Target, the PaaX-like N-terminal domain-containing protein from Mycobacteriaceae: MNESLLLRGTELRYVLTMQLFRHGPATVGELAEALAQHGFAVGGRTSKSISDALRWEMGHGRVRRLRRGRYGPGWMPRGTEHRIHTRELALRDQAKCRSEPGTLPPATTGPLA

Starting minibinder: MSEFEAYIFYYVEVYLYIYLYNRLIAELRRRGEGSREGIYAMLNRLDELFDSLTPYEIVALAIYVAAQ

Modelled complex:
């Protein structure tokens, strides 16, 4: 039995951004569907929360609006991509392990010397 | 931007983030605030900080931290 992991703040933004980078352009409805399929939940009004998060990411250049209601990947520096992707992977792992909470995110798994 | 500068920016952002993350996690645990919710809230704040900085500002922060 799986319960959805609620995404808040940067969590929603980063999962959406990586969804677009990984799978290409999508509508808000398609993004909502992808989040649900990966075990994520969105607080409040789903479409509004997704649109607001995408607007934030457009402000950083990481997401671009292709046309009304359709968004695609933008651009980010390689270090920023690594940081965001690492956080997104940790969130995906946490959603898969929802039934056994307490596992810390692997945000420290980058190249360490 | 040269390939050398891109290389510097990449490693500085990655290593500074990991360094700050480890220090903040240790502090949260010392305070008894190292629950999953506490760690995720701290990660959100750390990510907001990094999103507010240009690559040059991230390098400047790294130099400042190294001098402490």
């Amino acid at each position: 039995m799986n319960e959805s992991l609620l995404l808040r703040g940067t969590e929603l933004r980063y999962v959406l951004t990586m969804q677009l980078f990984r799978h290409g352009p999508a509508t808000v409805g398609e993004l909502a569907e992808a989040l649900a399929q990966h075990g994520f939940a969105v607080g409040g009004r789903t479409s509004k929360s997704i649109s607001d998060a995408l607007r934030w990411e457009m402000g950083h250049g990481r997401v671009r609006r292709l046309r009304r209601g359709r968004y695609g990947p933008g651009w980010m520096p390689r270090g920023t991509e690594h940081r965001i992707h690492t956080r997104e992977l940790a969130l995906r792992d946490q959603a898969k392990c929802r039934s056994e909470p307490g596992t810390l995110p692997p945000a420290t798994t980058g190249p360490l010397a | 931007m040269s390939e050398f500068e891109a290389y510097i920016f990449y490693y500085v952002e990655v290593y500074l983030y990991i360094y700050l993350y480890n220090r903040l996690i240790a502090e949260l645990r010392r305070r008894g605030e190292g629950s999953r919710e506490g760690i995720y809230a701290m990660l959100n704040r750390l990510d907001e900080l990094f999103d507010s900085l240009t690559p040059y500002e991230i390098v400047a922060l790294a130099i400042y931290v190294a001098a402490q």

All structures and binding effects here are computed predictions, not experimental measurements.

## Variant 1

For the variant with binder Glu13 to His, Tyr15 to Met and Phe50 to Ser, the predicted strength of binding shrinks sharply. In the starting design, binder Glu13 hydrogen-bonds to target Thr80 and forms a salt bridge with target Arg83. Binder Phe50 rests against that same arginine, while binder Tyr15 only grazes target Leu112.

The variant cannot be placed reliably on the target. Losing both an acid and an aromatic ring around target Arg83 is a plausible cause, though neither change is isolated. The starting design remains the incumbent.

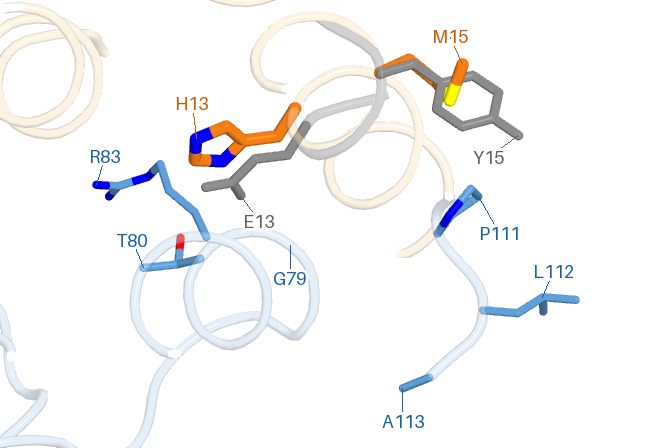
Binder Glu13 to His and Tyr15 to Met with target Thr80, Arg83 and Leu112, showing old side chains in gray, new ones in orange and target residues in blue. The close-ups each come from a single predicted structure, whose polar contacts are dashed; only those that persist from model to model count as bonds in the text.

## Variant 2

With the binder carrying Tyr15 to Asp, Tyr21 to Thr and Phe50 to Tyr, the modelled complex appears far less stable than the incumbent. Binder Tyr50 still lies against target Arg83, and neither Asp15 nor Thr21 of the binder holds a lasting contact. The binder shifts, bringing its Asp51 against target His60 and costing its Glu13 the packing on target Thr80. These contacts do not reveal which change is responsible, and none is kept.

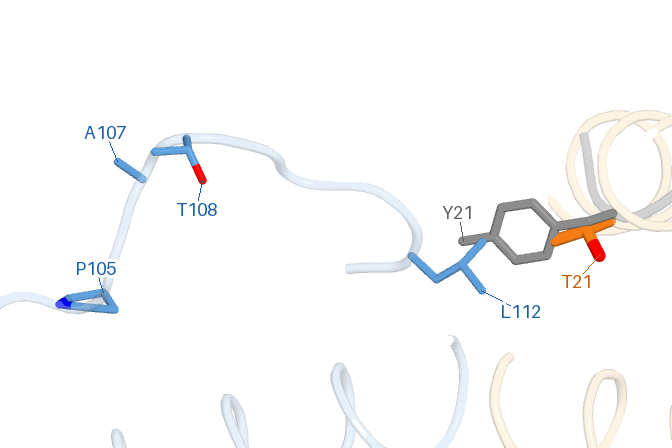
Binder Tyr21 to Thr, with target Pro105, Ala107, Thr108 and Leu112.

## Variant 3

Following Tyr21 to Phe, Asp47 to Thr and Glu48 to Ser, this binder is predicted to bind the target much more weakly. The incumbent's Asp47 forms salt bridges with target Arg83 and Arg87, and its Glu48 pairs with target Arg13. Threonine and serine can hydrogen-bond but carry no charge, so the likely cost is a poorer match to this basic surface. With no dependable model of the new complex, that remains an inference. The incumbent stands.

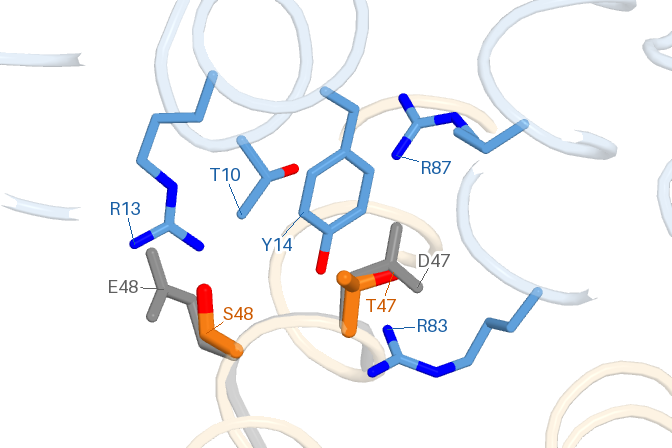
Binder Asp47 to Thr and Glu48 to Ser, overlaid on the incumbent's pose, with target Arg13, Arg83 and Arg87.

## Variant 4

A quick pass on binder Arg29 to Gln, Tyr40 to Leu and Phe50 to Met: the set seems to hurt predicted binding badly. Binder Tyr40 sits against target Leu91 and Gln94 and hydrogen-bonds to the latter, whereas the shorter leucine only brushes target Arg87 and Gln94 in a shifted pose. Binder Met50 keeps the contact with target Arg83, and binder position 29 has no regular partner either way. Lost reach at position 40 may contribute, but it is not tested alone. All three changes are dropped.

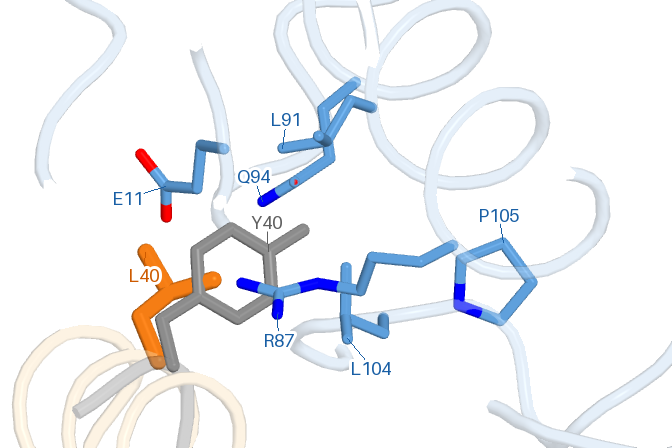
Binder Tyr40 to Leu, with target Arg87, Leu91 and Gln94.

## Variant 5

The Tyr17 to Arg variant is predicted to bind the target far worse. Tyr17, on the binder's first helix, lies against target Arg83, and an aromatic ring is a good neighbor for an arginine. The variant has no trustworthy placement. Presumably the change both removes that packing and sets one positive charge beside another. The binder keeps Tyr17.

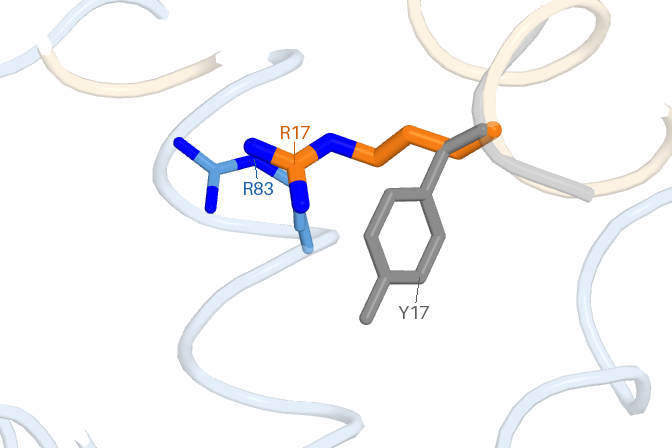
Binder Tyr17 to Arg, overlaid on the incumbent's pose, with target Arg83.

## Variant 6

According to the structural model, binder Asn44 to Leu greatly decreases binding to the target. Asn44, on the second helix, hydrogen-bonds to target Thr10 and Arg87. A leucine side chain cannot do this and settles against target Arg8 and Glu11 instead.

The binder moves. Its Tyr17 and Tyr21 meet target Pro111, and its Tyr40 switches a hydrogen bond from target Gln94 to Glu11, while its Glu13 and Val14 lose their packing on target Thr80 and His82. The asparagine's polar contacts seem to help hold the binder in register, and it stays.

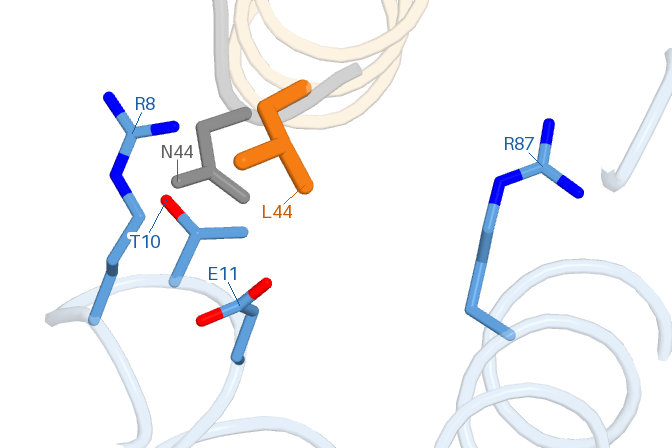
Binder Asn44 to Leu, with target Arg8, Thr10, Glu11 and Arg87.

## Variant 7

For the variant with binder Val14 to Ser, Asn44 to Gln and Glu48 to Gln, the computed strength of binding falls steeply. No reliable pose emerges, so only the old contacts offer clues. Serine offers less nonpolar surface where binder Val14 meets target His82 and Pro111. The longer amide at binder position 44 may misalign the hydrogen bonds to target Thr10 and Arg87, and neutral binder Gln48 cannot form a salt bridge with target Arg13. Any of these could matter, and the incumbent is unchanged.

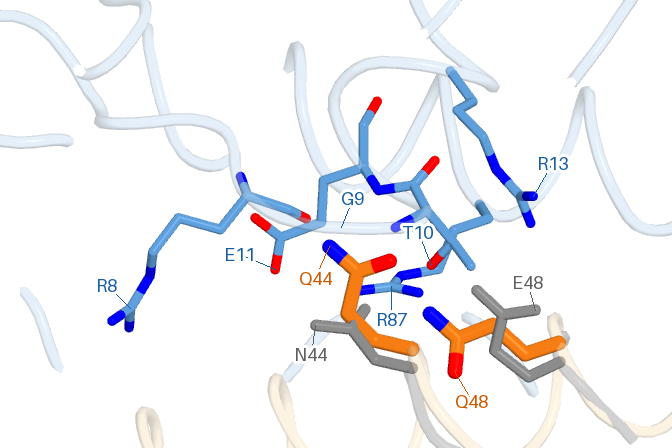
Binder Asn44 to Gln and Glu48 to Gln, overlaid on the incumbent's pose, with target Thr10, Arg13 and Arg87.

## Variant 8

Carrying binder Tyr40 to Trp, the modelled complex appears about as stable as the incumbent. Tryptophan preserves the packing against target Leu91 and Gln94 and also reaches target Leu5. The hydrogen bond to target Gln94 disappears, while binder Asn44 gains one to target Glu11. The gains and losses apparently balance, so Tyr40 stays in the incumbent.

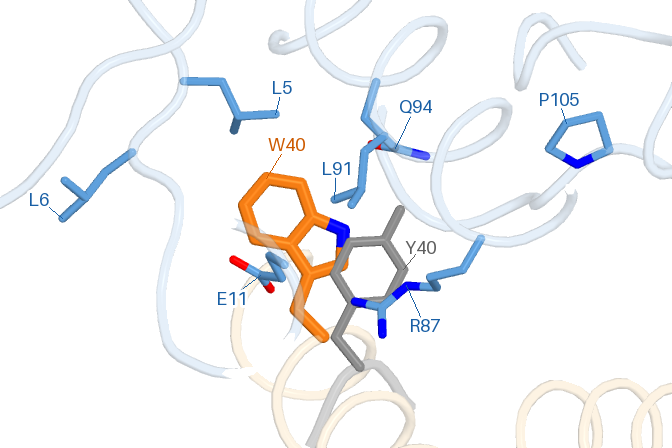
Binder Tyr40 to Trp, with target Leu5, Glu11, Leu91 and Gln94.

## Variant 9

Following Asp47 to Trp, this binder is expected to bind the target far more weakly. Binder Asp47 fits against target Thr10 and Tyr14 while pairing with target Arg83 and Arg87. A bulky, neutral indole cannot replace those salt bridges and may crowd the site, although the new complex is too uncertain to show this. As a single change, it supports the reading of variant 3 that this acid matters. Asp47 is retained.

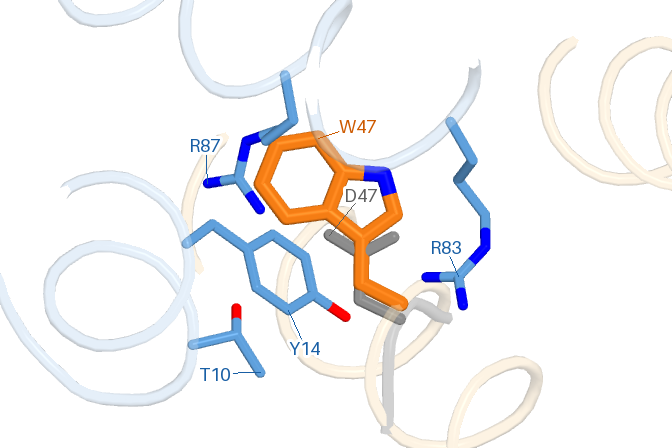
Binder Asp47 to Trp, overlaid on the incumbent's pose, with target Thr10, Tyr14, Arg83 and Arg87.

## Variant 10

A quick pass on binder Val14 to Tyr, Tyr40 to Asp and Asn44 to His: the combination seems to hurt predicted binding. In a shifted pose, the binder's new Tyr14 keeps valine's contacts with target His82 and Pro111 and adds target Thr86. Binder His44 hydrogen-bonds to the backbone of target Thr10 but lacks asparagine's bond to target Arg87.

Binder Asp40 gives up the packing on target Leu91 and Gln94 and sits near the like charge of target Glu11. That repulsion may help outweigh the added contacts, including binder Ile18 against target Leu104. The changes are not carried forward.

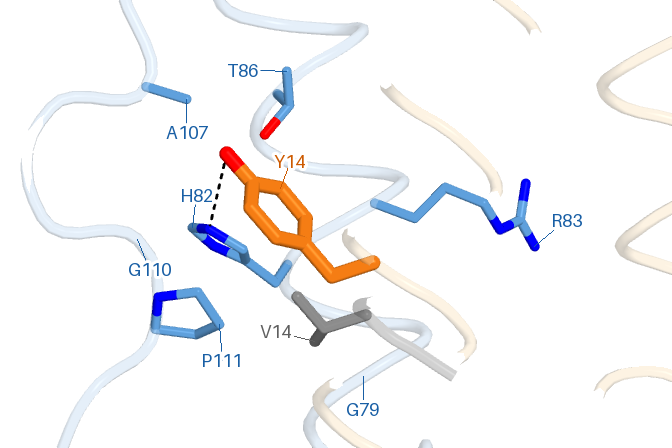
Binder Val14 to Tyr, with target His82, Thr86 and Pro111.

## Variant 11

The Tyr21 to Lys variant is predicted to bind the target better. Tyr21, on the binder's first helix, has no consistent partner, and lysine only skims target Leu112. The pose adjusts, and binder Asn44 gains a hydrogen bond to target Glu11. The lysine's own contact is too slight to explain the gain, which may come from the repositioning. This variant becomes the incumbent.

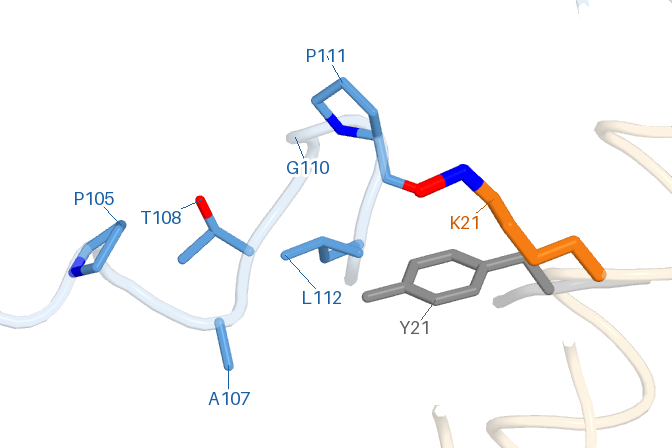
Binder Tyr21 to Lys, with target Gly110, Pro111 and Leu112.

## Variant 12

According to the structural model, binder Ile39 to Gln, Tyr40 to Phe and Asp51 to Glu together decrease binding by a wide margin. Binder Gln39 loses a faint contact with target Leu112. Binder Phe40 still meets target Leu91 and Gln94 but has no hydroxyl for hydrogen bonding.

Binder Glu51 looks well accommodated, keeping the salt bridges to target Arg62 and Arg83 and adding contacts with target Arg13 and His60. Elsewhere, binder Glu13 stops packing against target Thr80. The contacts do not readily account for so large a loss. The Lys21 incumbent stands.

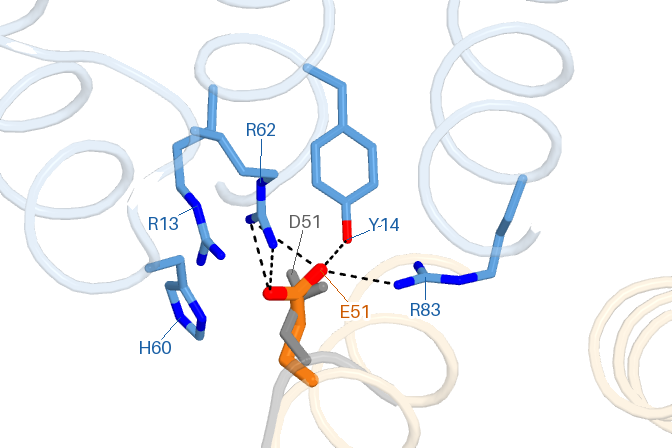
Binder Asp51 to Glu, with target Arg13, Tyr14, His60, Arg62 and Arg83.

## Variant 13

For the variant with binder Val14 to Leu, the predicted strength of binding shrinks greatly. In the incumbent, valine nestles against target Gly79 and His82, and leucine retains only the histidine. Binder Tyr10 now also touches target His82, but binder Glu13 loses its packing on target Thr80 and binder Asn44 its hydrogen bond to target Glu11. Both side chains are hydrophobic, so shape is the likely issue: the longer one may disturb how the first helix sits. Val14 stays.

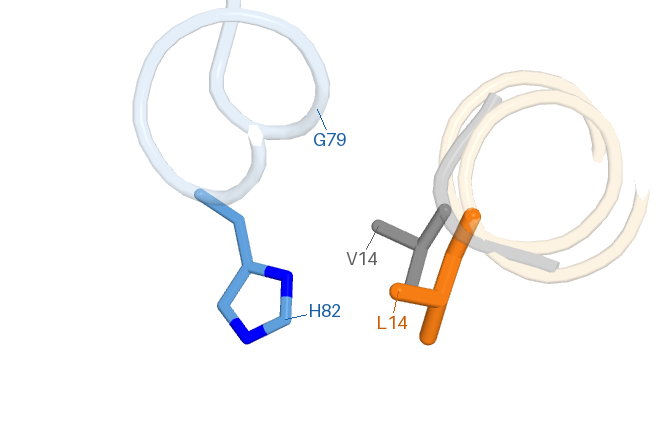
Binder Val14 to Leu, with target Gly79 and His82.

## Variant 14

With the binder carrying Ile25 to Glu, Glu37 to Arg and Tyr40 to Arg, the modelled complex appears more stable than the incumbent. Binder Arg40 leaves tyrosine's partners, target Leu91, Gln94 and Leu112. It instead lies against target Leu5, hydrogen-bonds to the backbone of target Leu6 and forms a salt bridge with target Glu11, despite the nearby positive charge of target Arg87.

Neither Glu25 nor Arg37 of the binder engages the target consistently. Arg40 is thus the likeliest contributor, which fits the poor showing of aspartate there in variant 10, though neither change is isolated. All three changes enter the new incumbent.

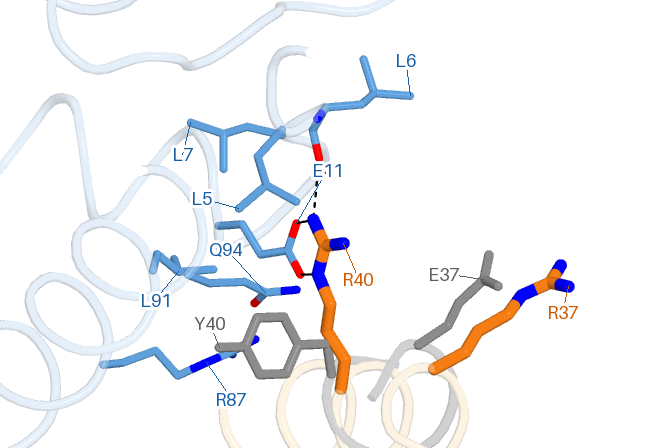
Binder Tyr40 to Arg and Glu37 to Arg, with target Leu5, Leu6, Glu11 and Arg87.

## Variant 15

Following Ile18 to Arg, Glu25 to Ile and Arg36 to Glu, this binder is predicted to bind the target more strongly. Binder Arg36 makes only glancing contact with target Gln94, whereas glutamate forms a salt bridge with target Arg98. Binder Arg18 lightly touches target His82, and the restored binder Ile25 grazes target Pro111 and Leu112.

Binder Asn44 trades its hydrogen bond to target Glu11 for one to the backbone of target Arg8. Binder Arg37 and Arg40 now lie near target Arg8 and Arg98, respectively. The new salt bridge may more than offset these like charges, but the credit belongs to the set, which is carried forward.

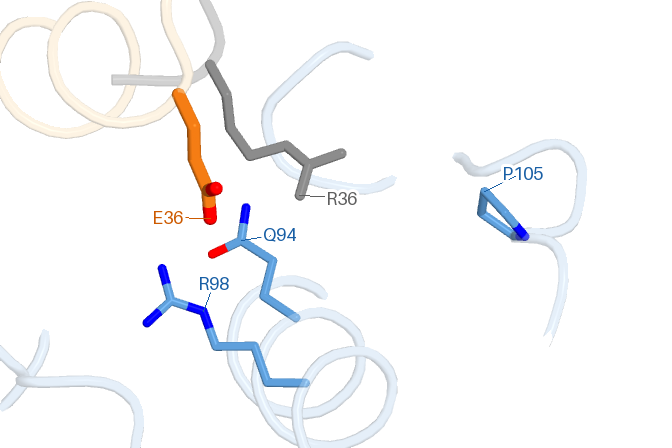
Binder Arg36 to Glu, with target Gln94, Arg98 and Pro105.

## Variant 16

A quick pass on binder Tyr17 to Glu, Leu43 to Gln and Asp51 to Trp: these seem to hurt predicted binding severely. The incumbent's Tyr17 and Leu43 lie against target Arg83 and Arg87, respectively. Its Asp51 pairs with target Arg13, Arg62 and Arg83 and hydrogen-bonds to target Tyr14.

The variant finds no convincing position. Tryptophan removes an acid from the arginine cluster, and the other changes probably weaken packing. As in variant 5, the ring at binder position 17 may be missed, whichever charge replaces it. The incumbent stands.

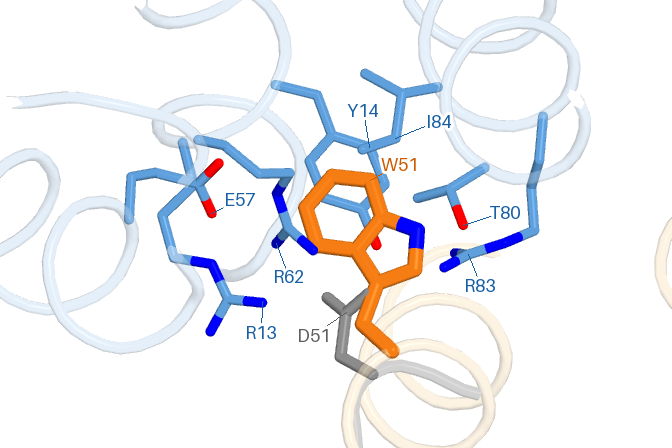
Binder Asp51 to Trp, overlaid on the incumbent's pose, with target Arg13, Tyr14, Arg62 and Arg83.

## The best design and what the target favors

Variant 15 is the best overall and is predicted to bind far better than the starting design. It carries Ile18 to Arg, Tyr21 to Lys, Arg36 to Glu, Glu37 to Arg and Tyr40 to Arg, and its interface is modelled with confidence.

Final minibinder: MSEFEAYIFYYVEVYLYRYLKNRLIAELRRRGEGSERGIRAMLNRLDELFDSLTPYEIVALAIYVAAQ

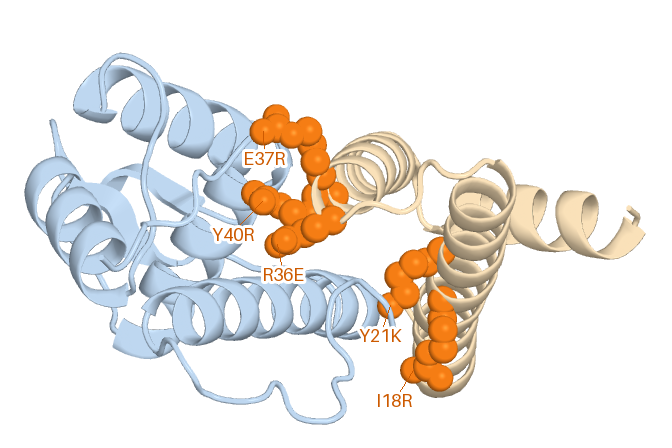
The whole final complex, with the target in pale blue, the binder in pale orange and side chains that differ from the start as orange spheres.

The predictions favor acids facing the target's arginines: binder Glu13, Asp47 and Asp51 converge on target Arg83, with Asp47 also reaching target Arg87 and Asp51 target Arg13 and Arg62. Aromatic or nonpolar side chains surround these pairs, with binder Tyr17 and Phe50 against target Arg83, binder Leu43 against target Arg87, and binder Tyr10 against target Arg78 and Gly79. Single changes give the clearest support for the binder's compact Val14, aromatic Tyr17, hydrogen-bonding Asn44 and small, acidic Asp47.

At the edges, the predictions favor binder Lys21, which in the final model hydrogen-bonds to the backbone of target Ala113. They also favor designs pairing binder Glu36 with target Arg98 and binder Arg40 with target Glu11, though each arrives with other changes. On the binder, they argue against removing the central acids, enlarging position 14, putting arginine at 17 or making 44 hydrophobic, and more tentatively against a short or acidic side chain at 40.